Designing a minibinder for a T9SS type B sorting domain-containing protein

The target, from Phaeodactylibacter luteus: MPYFLTSILELMKYLWVVFALGCAWPLVASAQEGIAGRTPCDSLGMLSIALSGERCTDSVLTFSAAGLPGLQQYEWNLGDGENFSTAELQRVYPQPGLYSAVLIAIDEAGCVFSANISFEVAFCGPAGGCQYNFPNAFTPNGDGLNDTFGLLSSCPPEGYRLQVFDRWGEKVFESGNVEQAWDGRCRNRPAPAAVYFYRAAVQSPEGQGLQLKGSVTLVR

The starting binder, 67 residues in four helices: MNEYEKKMKKDVDQLAKEDPGFHLFLRLLKKSPKLRERFMEFGKSEAENGNPEVLAVVKFILEYYAQ

Co-folded model of the target and the binder:
């Protein structure tokens, strides 16, 4: 291990890996493991993170330190920019995504333990199924806000068809692709600011068919 | 703080930004006298084994991040 000629960053990584995590340094420590392990910090257990709750947006997730008794201090990073110092905590994730939680803890002897998990948070819908909805207005003015009209969904449908009509009953948009939303154009021209009417057939992942209809105001 | 220490601080801050576990370790160093004691003893053991730069980094971290 070339401690003396490396950057300060590499020395800090060495300290982190060897001292705090109790890990072998990649190039040397497999043969030298016993030398670095002459501390009272031998442990028969491993720190773990217990995660409970539904892994859904807007659901309460509970994180707790587990697997070792006698821990005295905790530090958490839950992947959302905040830090916490309790043995147990609760969080809500408003956005779907892949998240990581990191826990570092110490016992009464000052021995460091670490754990991490990765978990996915998804849209799951309210209890009893997926929700499907449509906005009642949109502003297709190119500002990146509400520029399209399409399905608002807590989970992806198994089947989908949307039709949009003007006040005369003429179809101005149709799609079977939930990712294709109406941009407010008809026959290669911007559609007038007006109230339009829509019908949609949506099939949930559970197989239930839903018929949605209503109006939408195109605002300019 | 001299120019060398400013560079060292920059590298510590960069690692803490890149590695959440290291950031949390620095927070625990600040809160636990027992951990600081163990960290210093590790640094001293490394210096006795021919690695005096490790002790220098240990002392820097304890001085600027743990108080």
């Amino acid at each position: 291990m070339p401690y003396f000629l490396t950057s300060i960053l590499e020395l800090m990584k060495y300290l982190w890996v060897v001292f705090a995590l109790g890990c072998a340094w990649p190039l040397v420590a497999s043969a030298q493991e016993g030398i670095a392990g002459r501390t009272p910090c031998d442990s028969l257990g491993m720190l773990s993170i217990a995660l409970s709750g539904e892994r859904c947006t807007d659901s309460v997730l509970t994180f707790s330190a587990a697997g070792l008794p006698g821990l005295q201090q905790y530090e958490w990073n839950l992947g959302d920019g905040e830090n916490f110092s309790t043995a147990e905590l609760q969080r809500v994730y408003p956005q779907p995504g892949l998240y990581s939680a990191v826990l570092i803890a110490i016992d009464e002897a000052g021995c460091v333990f670490s754990a991490n998990i990765s978990f996915e948070v998804a849209f799951c819908g309210p209890a009893g199924g997926c929700q499907y909805n449509f906005p009642n207005a949109f502003t297709p003015n190119g500002d990146g806000l509400n520029d399209t009209f399409g399905l608002l969904s807590s989970c992806p449908p198994e089947g989908y068809r949307l039709q949009v009509f003007d006040r005369w009953g003429e179809k101005v948009f149709e799609s079977g692709n939930v990712e294709q939303a109406w941009d407010g154009r008809c026959r290669n021209r911007p559609a007038p600011a007006a109230v339009y009417f829509y019908r949609a057939a949506v099939q949930s992942p559970e197989g239930q068919g839903l018929q949605l209809k209503g109006s939408v105001t195109l605002v300019r | 703080m001299n120019e060398y220490e400013k560079k060292m601080k920059k590298d510590v801050d960069q690692l803490a930004k890149e590695d959440p576990g290291f950031h949390l370790f620095l927070r625990l160093l600040k809160k636990s006298p027992k951990l600081r004691e163990r960290f210093m003893e590790f640094g001293k053991s490394e210096a006795e084994n021919g690695n005096p730069e490790v002790l220098a980094v240990v002392k820097f971290i304890l001085e600027y991040y743990a108080q």

The site combines a largely hydrophobic helical stretch of the target, from Ile8 to Ala20, with strands bearing Glu75, Val102, Ile104 and Val112. Nothing here is measured: all structures and outcomes are computed.

Each variant is built on and compared with the incumbent, the best design so far, and is dropped unless it improves on it. Changed residues are always the binder's, and the residues they touch are the target's.

1. Q: Binder Arg27 forms a salt bridge with target Glu75, and Glu46 hydrogen-bonds to Tyr14. Briefly: aspartate in place of both, and predicted binding? A: Impairs it. Asp46 keeps the hydrogen bond and adds a salt bridge to the target's Arg38, but Asp27 puts a negative charge beside Glu75. Repulsion may contribute, though neither change is tested alone.

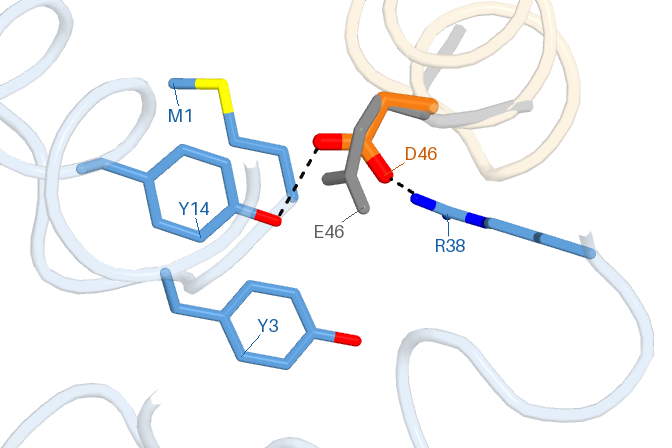
Aspartate in place of Glu46 near target Tyr14 and Arg38, with the old side chain gray, the new one orange and the target's residues blue. Here and below, any dashes link polar atoms that lie close in one sampled model; the text follows the consensus of the predictions, so the two can differ.

2. Q: Binder Arg38 lies against Phe19 and hydrogen-bonds to the backbone of Gly110. Does phenylalanine in its place undermine the incumbent's predicted binding? A: Yes, severely. No reliable binding arrangement emerges. A rigid ring cannot donate that hydrogen bond and may fit poorly against the target's loop.

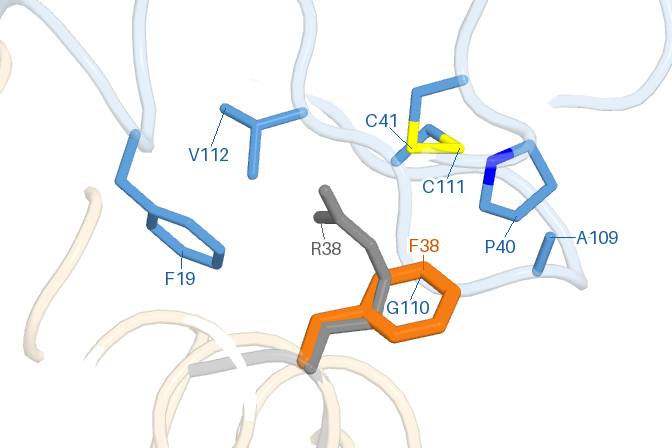
Phenylalanine in place of Arg38, laid onto the earlier design's pose, near target Phe19, Ala109 and Gly110.

3. Q: Binder Asp11, in the first helix, touches Ile8 and Met12, while Phe39, in the third, touches Leu15 and Phe19. Do alanine in place of Asp11 and leucine in place of Phe39 confer improved predicted recognition? A: Yes, recognition improves, and this variant becomes the incumbent. Ala11 meets Ile8 and Leu9, and binder Gln14 also reaches Leu9. Leu39 keeps the same partners, though a few contacts elsewhere lapse. Removing a charge from a greasy surface plausibly helps, but the credit belongs to the pair.

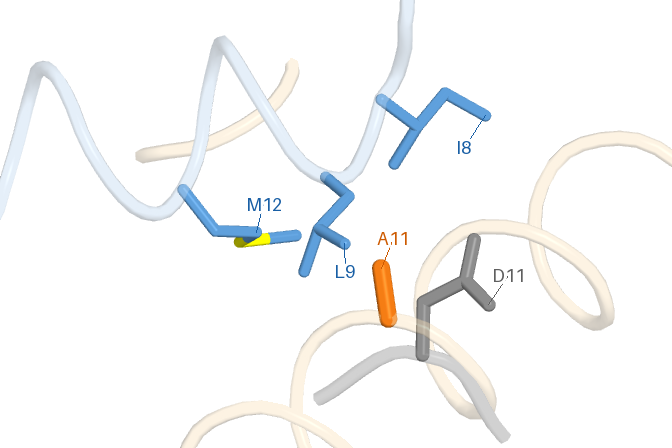
Alanine in place of Asp11, with target Ile8, Leu9 and Met12.

4. Q: Binder Ala11 now rests on Ile8 and Leu9. How's modelled binding affected by glutamate in its place? A: Negatively. Glu11 touches only Ile8, and binder Gln14 loses Leu9 too. This hydrophobic patch seems to prefer a small, uncharged neighbor.

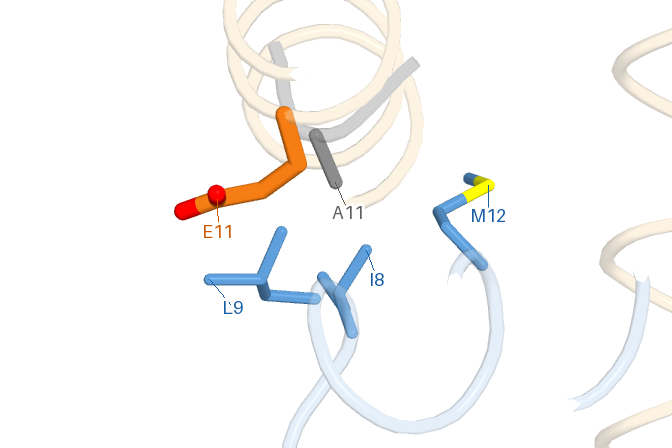
Glutamate in place of Ala11, with target Ile8, Leu9 and Met12.

5. Q: Binder Phe22 contacts Trp16, and Phe42 contacts Val18 and Phe19. Briefly: tyrosine in place of both, and predicted binding? A: Impairs it greatly. The binder shifts, leaving Tyr22 grazing Leu15 and Tyr42 against Ala31 and Ile35, while the first helix loses contacts with Ile8 and Met12. The added hydroxyls may be awkward in these nonpolar surroundings.

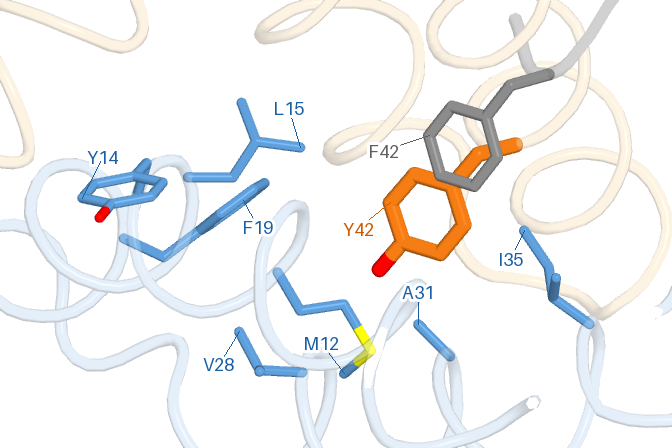
Tyrosine in place of Phe42, with target Phe19, Ala31 and Ile35.

6. Q: Binder Arg38 touches Phe19 and bonds to Gly110, whereas Asn51, in a loop, has no lasting partner. Do asparagine in place of Arg38 and methionine in place of Asn51 undermine predicted binding? A: No, the variant keeps pace. Asn38 hydrogen-bonds to the backbone of Ala109 and Gly110, and Met51 reaches Pro2, Phe4 and Tyr14. Hydrogen bonding may matter more than charge at position 38, although Met51 could be masking a loss.

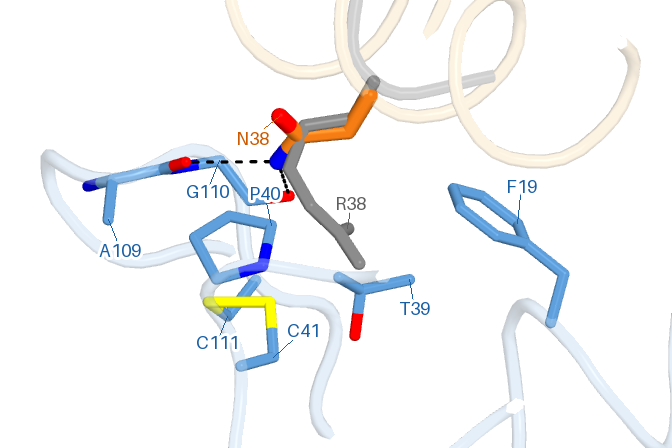
Asparagine in place of Arg38, with target Phe19, Pro40, Ala109 and Gly110.

7. Q: Binder Arg27 pairs with Glu75, and Lys34 touches Ala109. Do glutamate in place of Arg27 and arginine in place of Lys34 confer improved predicted recognition? A: No; recognition is essentially unaffected. Glu27 stays against Glu75 without a salt bridge, and Arg34 hydrogen-bonds to the Ala109 backbone. Either the effects cancel or both are minor, so an acid at 27 is not necessarily costly.

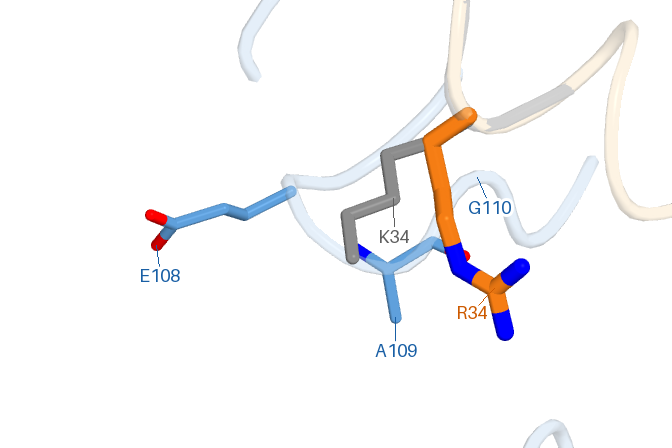
Arginine in place of Lys34, with target Glu108, Ala109 and Gly110.

8. Q: Binder Leu35, in the third helix, nestles against Phe19 and Val112. How's modelled binding affected by asparagine in its place? A: Very negatively. The complex has no dependable predicted structure. Leucine bridges the target's helix and a strand here, and a polar amide is probably a poor filler for that greasy junction.

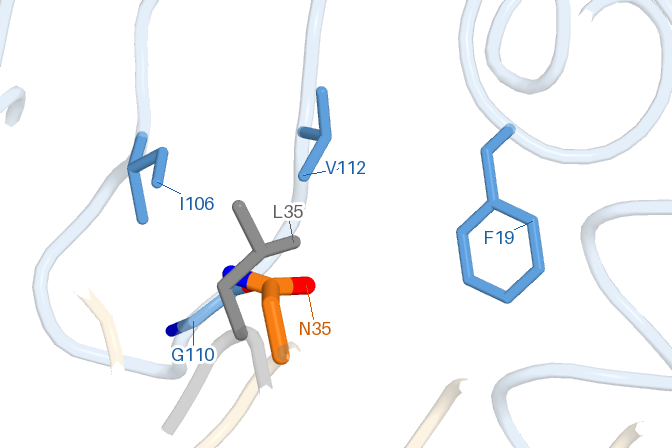
Asparagine in place of Leu35, with target Phe19, Ile106 and Val112.

9. Q: Binder Phe22 leans on Trp16, and Glu46 bonds to Tyr14. Briefly: proline in place of Phe22, lysine in place of Glu46, and predicted binding? A: Impairs it badly. Pro22 still touches Trp16, but binder Asp19 loses its hydrogen bond to that residue, and Lys46 hardly reaches Tyr14. Losing the ring, disturbing the second helix or forfeiting these bonds could each contribute.

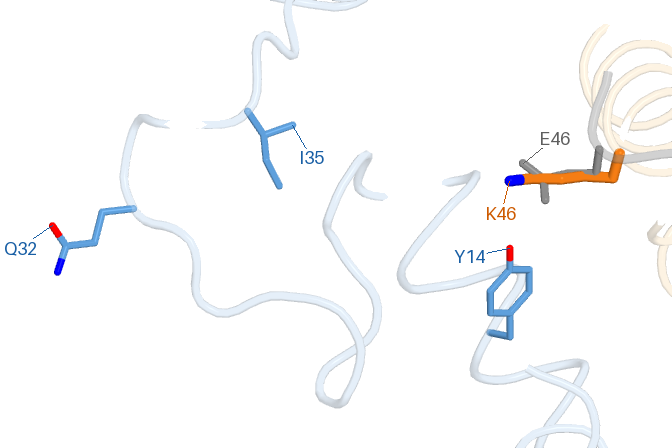
Lysine in place of Glu46, with target Tyr14, Gln32 and Ile35.

10. Q: Binder Gly21, early in the second helix, only brushes Trp16, Val102 and Ile104. Does glutamate in its place undermine predicted binding? A: Yes, it undermines it. Glu21 presses against all three, but the extra contact probably comes at the price of crowding a charge among hydrophobic side chains.

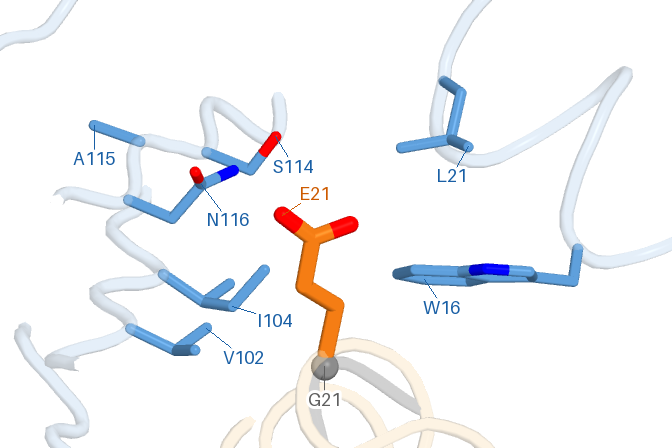
Glutamate in place of Gly21, with target Trp16, Val102 and Ile104.

11. Q: Binder Arg27 touches Asn83 as well as pairing with Glu75. Does histidine in its place confer improved predicted recognition? A: No; recognition stays about level. His27 lies against Glu75 and hydrogen-bonds to Asn83, suggesting that the salt bridge is replaceable.

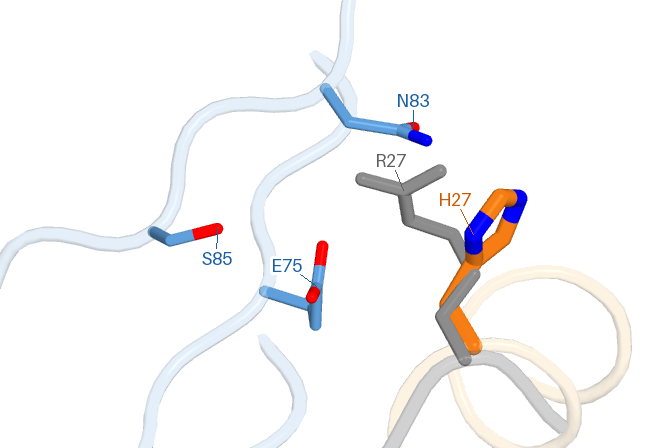
Histidine in place of Arg27, with target Glu75, Asn83 and Ser85.

12. Q: Binder Leu24 sits on the strands, across Glu75, Trp76, Asn77, Val102 and Ile104. How's modelled binding affected by isoleucine in its place? A: Negatively. Ile24 keeps those partners and adds Leu103, while binder Leu28 loses Ala105. The contacts explain little; branching nearer the backbone may suit the helix or the surface less well.

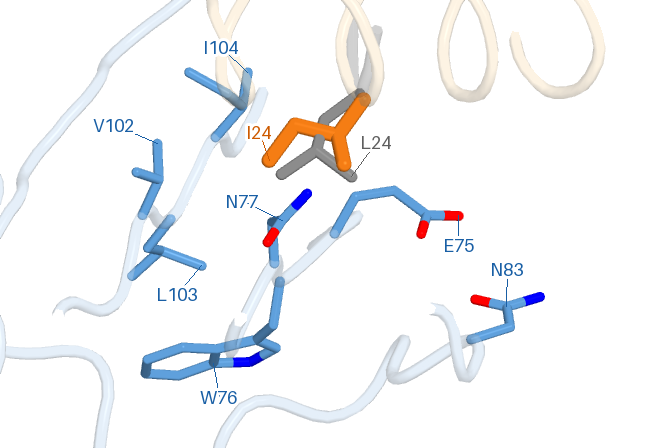
Isoleucine in place of Leu24, with target Glu75, Trp76, Val102 and Ile104.

13. Q: Binder Lys31 makes a salt bridge with Glu75 and hydrogen bonds with Gln73 and Ser85. Briefly: leucine in its place, and predicted binding? A: No real effect. Leu31 merely skims Gln73 and Glu75. The lost polar links apparently add little, perhaps because water competes for them.

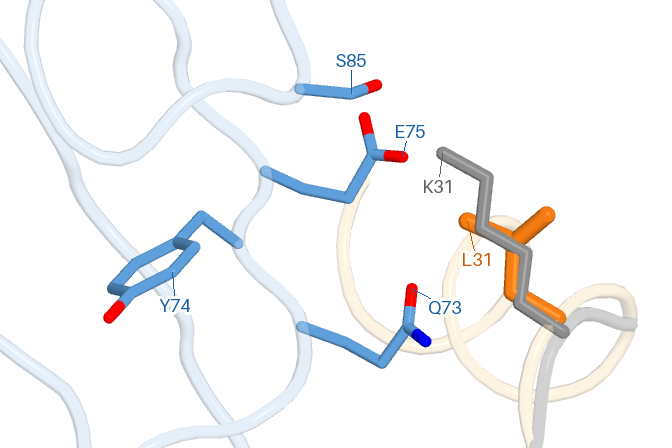
Leucine in place of Lys31, with target Gln73, Glu75 and Ser85.

14. Q: Binder Phe25 spans Leu15, Trp16, Phe19, Ala20 and Val112, while Asn49 has no consistent contact. Does leucine in place of both undermine predicted binding? A: Yes, it does. Leu25 retains only Trp16 and Ala20, and Leu49 finds no stable partner. An underfilled pocket at 25 is the likelier cause, though the changes are not separated.

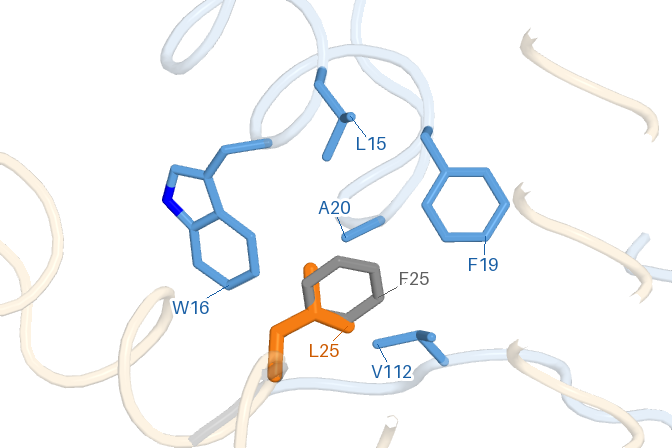
Leucine in place of Phe25, with target Leu15, Trp16, Phe19, Ala20 and Val112.

15. Q: Binder Lys7 touches Ile8, and Phe42 covers Val18 and Phe19. Do valine in place of Lys7 and leucine in place of Phe42 confer improved predicted recognition? A: No, recognition worsens sharply. Val7 adds Leu5, Leu42 trades Val18 for Leu15, and binder Phe25 loses Ala20. These modest shifts do not explain so large a drop; the lost ring or valine's weak taste for helices may matter.

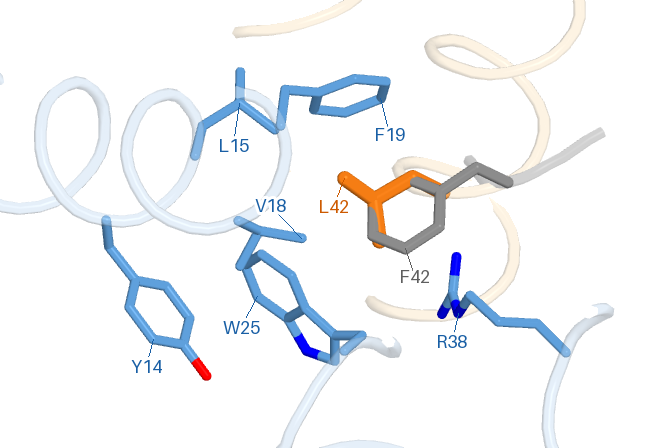
Leucine in place of Phe42, with target Leu15, Val18 and Phe19.

16. Q: Binder Glu18 scarcely reaches Lys13, and Leu28 lies across Gln73, Glu75, Ile104 and Ala105. How's modelled binding affected by aspartate in place of both? A: Very negatively, with no credible docked arrangement. The main suspect is Asp28, which would bring a charge against Ile104 and near the acidic Glu75, but Asp18 cannot be cleared.

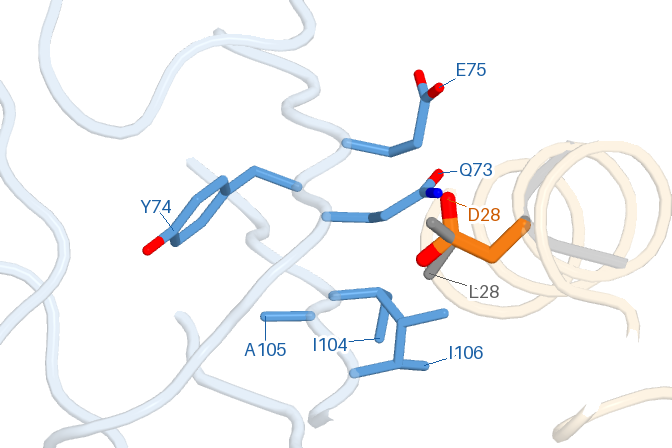
Aspartate in place of Leu28, laid onto the earlier design's pose, with target Gln73, Glu75 and Ile104.

17. Q: Binder Phe22 touches Trp16, and Glu46 bonds to Tyr14. Briefly: tyrosine in place of both, and predicted binding? A: Impairs it. Both tyrosines keep those interactions, although binder Val54 loses Tyr14, so the contacts offer no clear explanation. Tyr22 also appears in variant 5, which hints that its hydroxyl is unwelcome without proving it.

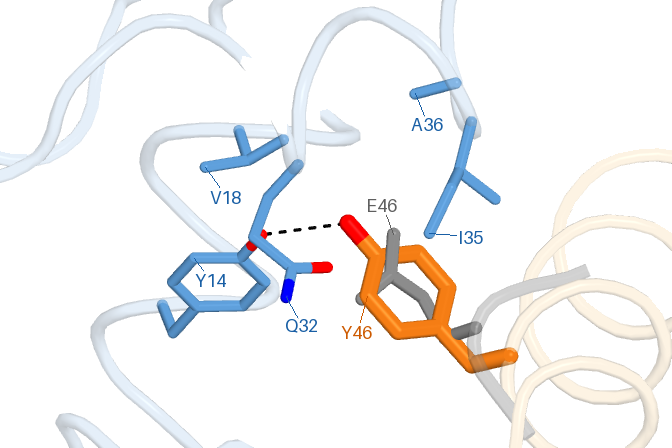
Tyrosine in place of Glu46, with target Tyr14, Val18 and Ile35.

18. Q: Binder Arg27, in the second helix, contacts Glu75 and Asn83. Does proline in its place undermine the incumbent's predicted binding? A: No, it builds on it, and this variant becomes the incumbent. Pro27 touches Glu75 without a salt bridge. Elsewhere, binder Glu18 pairs with Lys13 and Leu35 reaches Ile106, while Leu28 loses Ala105 and Lys31 loses its backbone hydrogen bond with Gln73. Proline often bends a helix, so it may subtly reseat the binder.

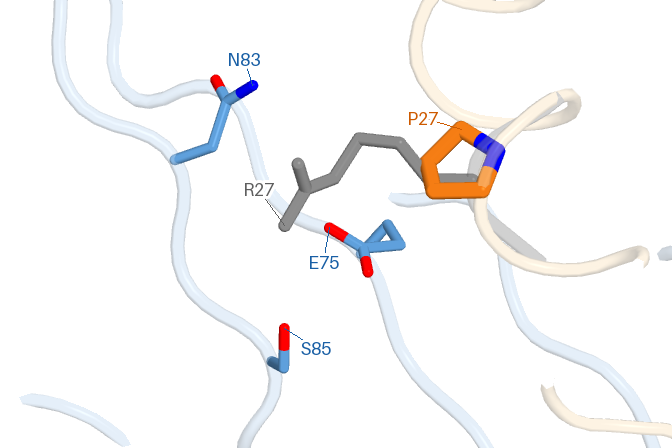
Proline in place of Arg27, with target Glu75, Asn83 and Ser85.

The best design overall is variant 18, which carries Ala11, Pro27 and Leu39. It has a confidently modelled interface and is predicted to bind far better than the start.

Its sequence: MNEYEKKMKKAVDQLAKEDPGFHLFLPLLKKSPKLRERLMEFGKSEAENGNPEVLAVVKFILEYYAQ

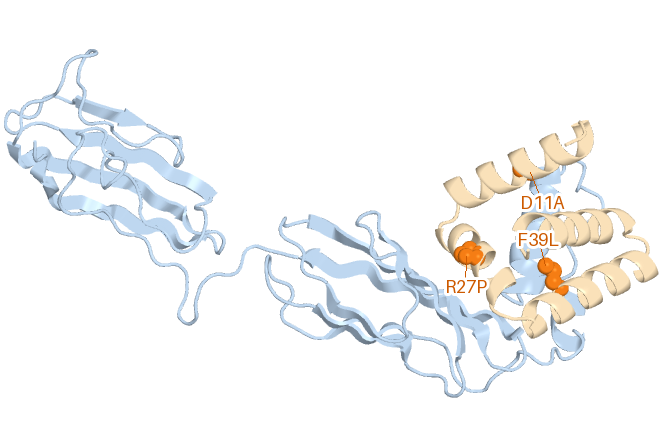
The final complex, with the target pale blue, the binder pale orange and the side chains that differ from the start as orange spheres.

What does this target want from a binder? The predictions favor a well-fitted hydrophobic face spanning its helix and strands. Single changes support binder Leu35 against target Phe19 and Leu24 on the strands. Paired changes suggest, less firmly, keeping Leu28 over Ile104 and phenylalanines at 22, 25 and 42 around Trp16 and Phe19. Leucine serves at 39.

They also favor small, uncharged residues at binder positions 11 and 21, proline at 27, and a hydrogen-bond donor at 38 for the backbone of target Gly110. Salt bridges to target Glu75 appear individually dispensable. They disfavor charges or amides pushed into the hydrophobic patches, phenylalanine at 38, and assuming that a similar side chain or an extra contact means a better fit.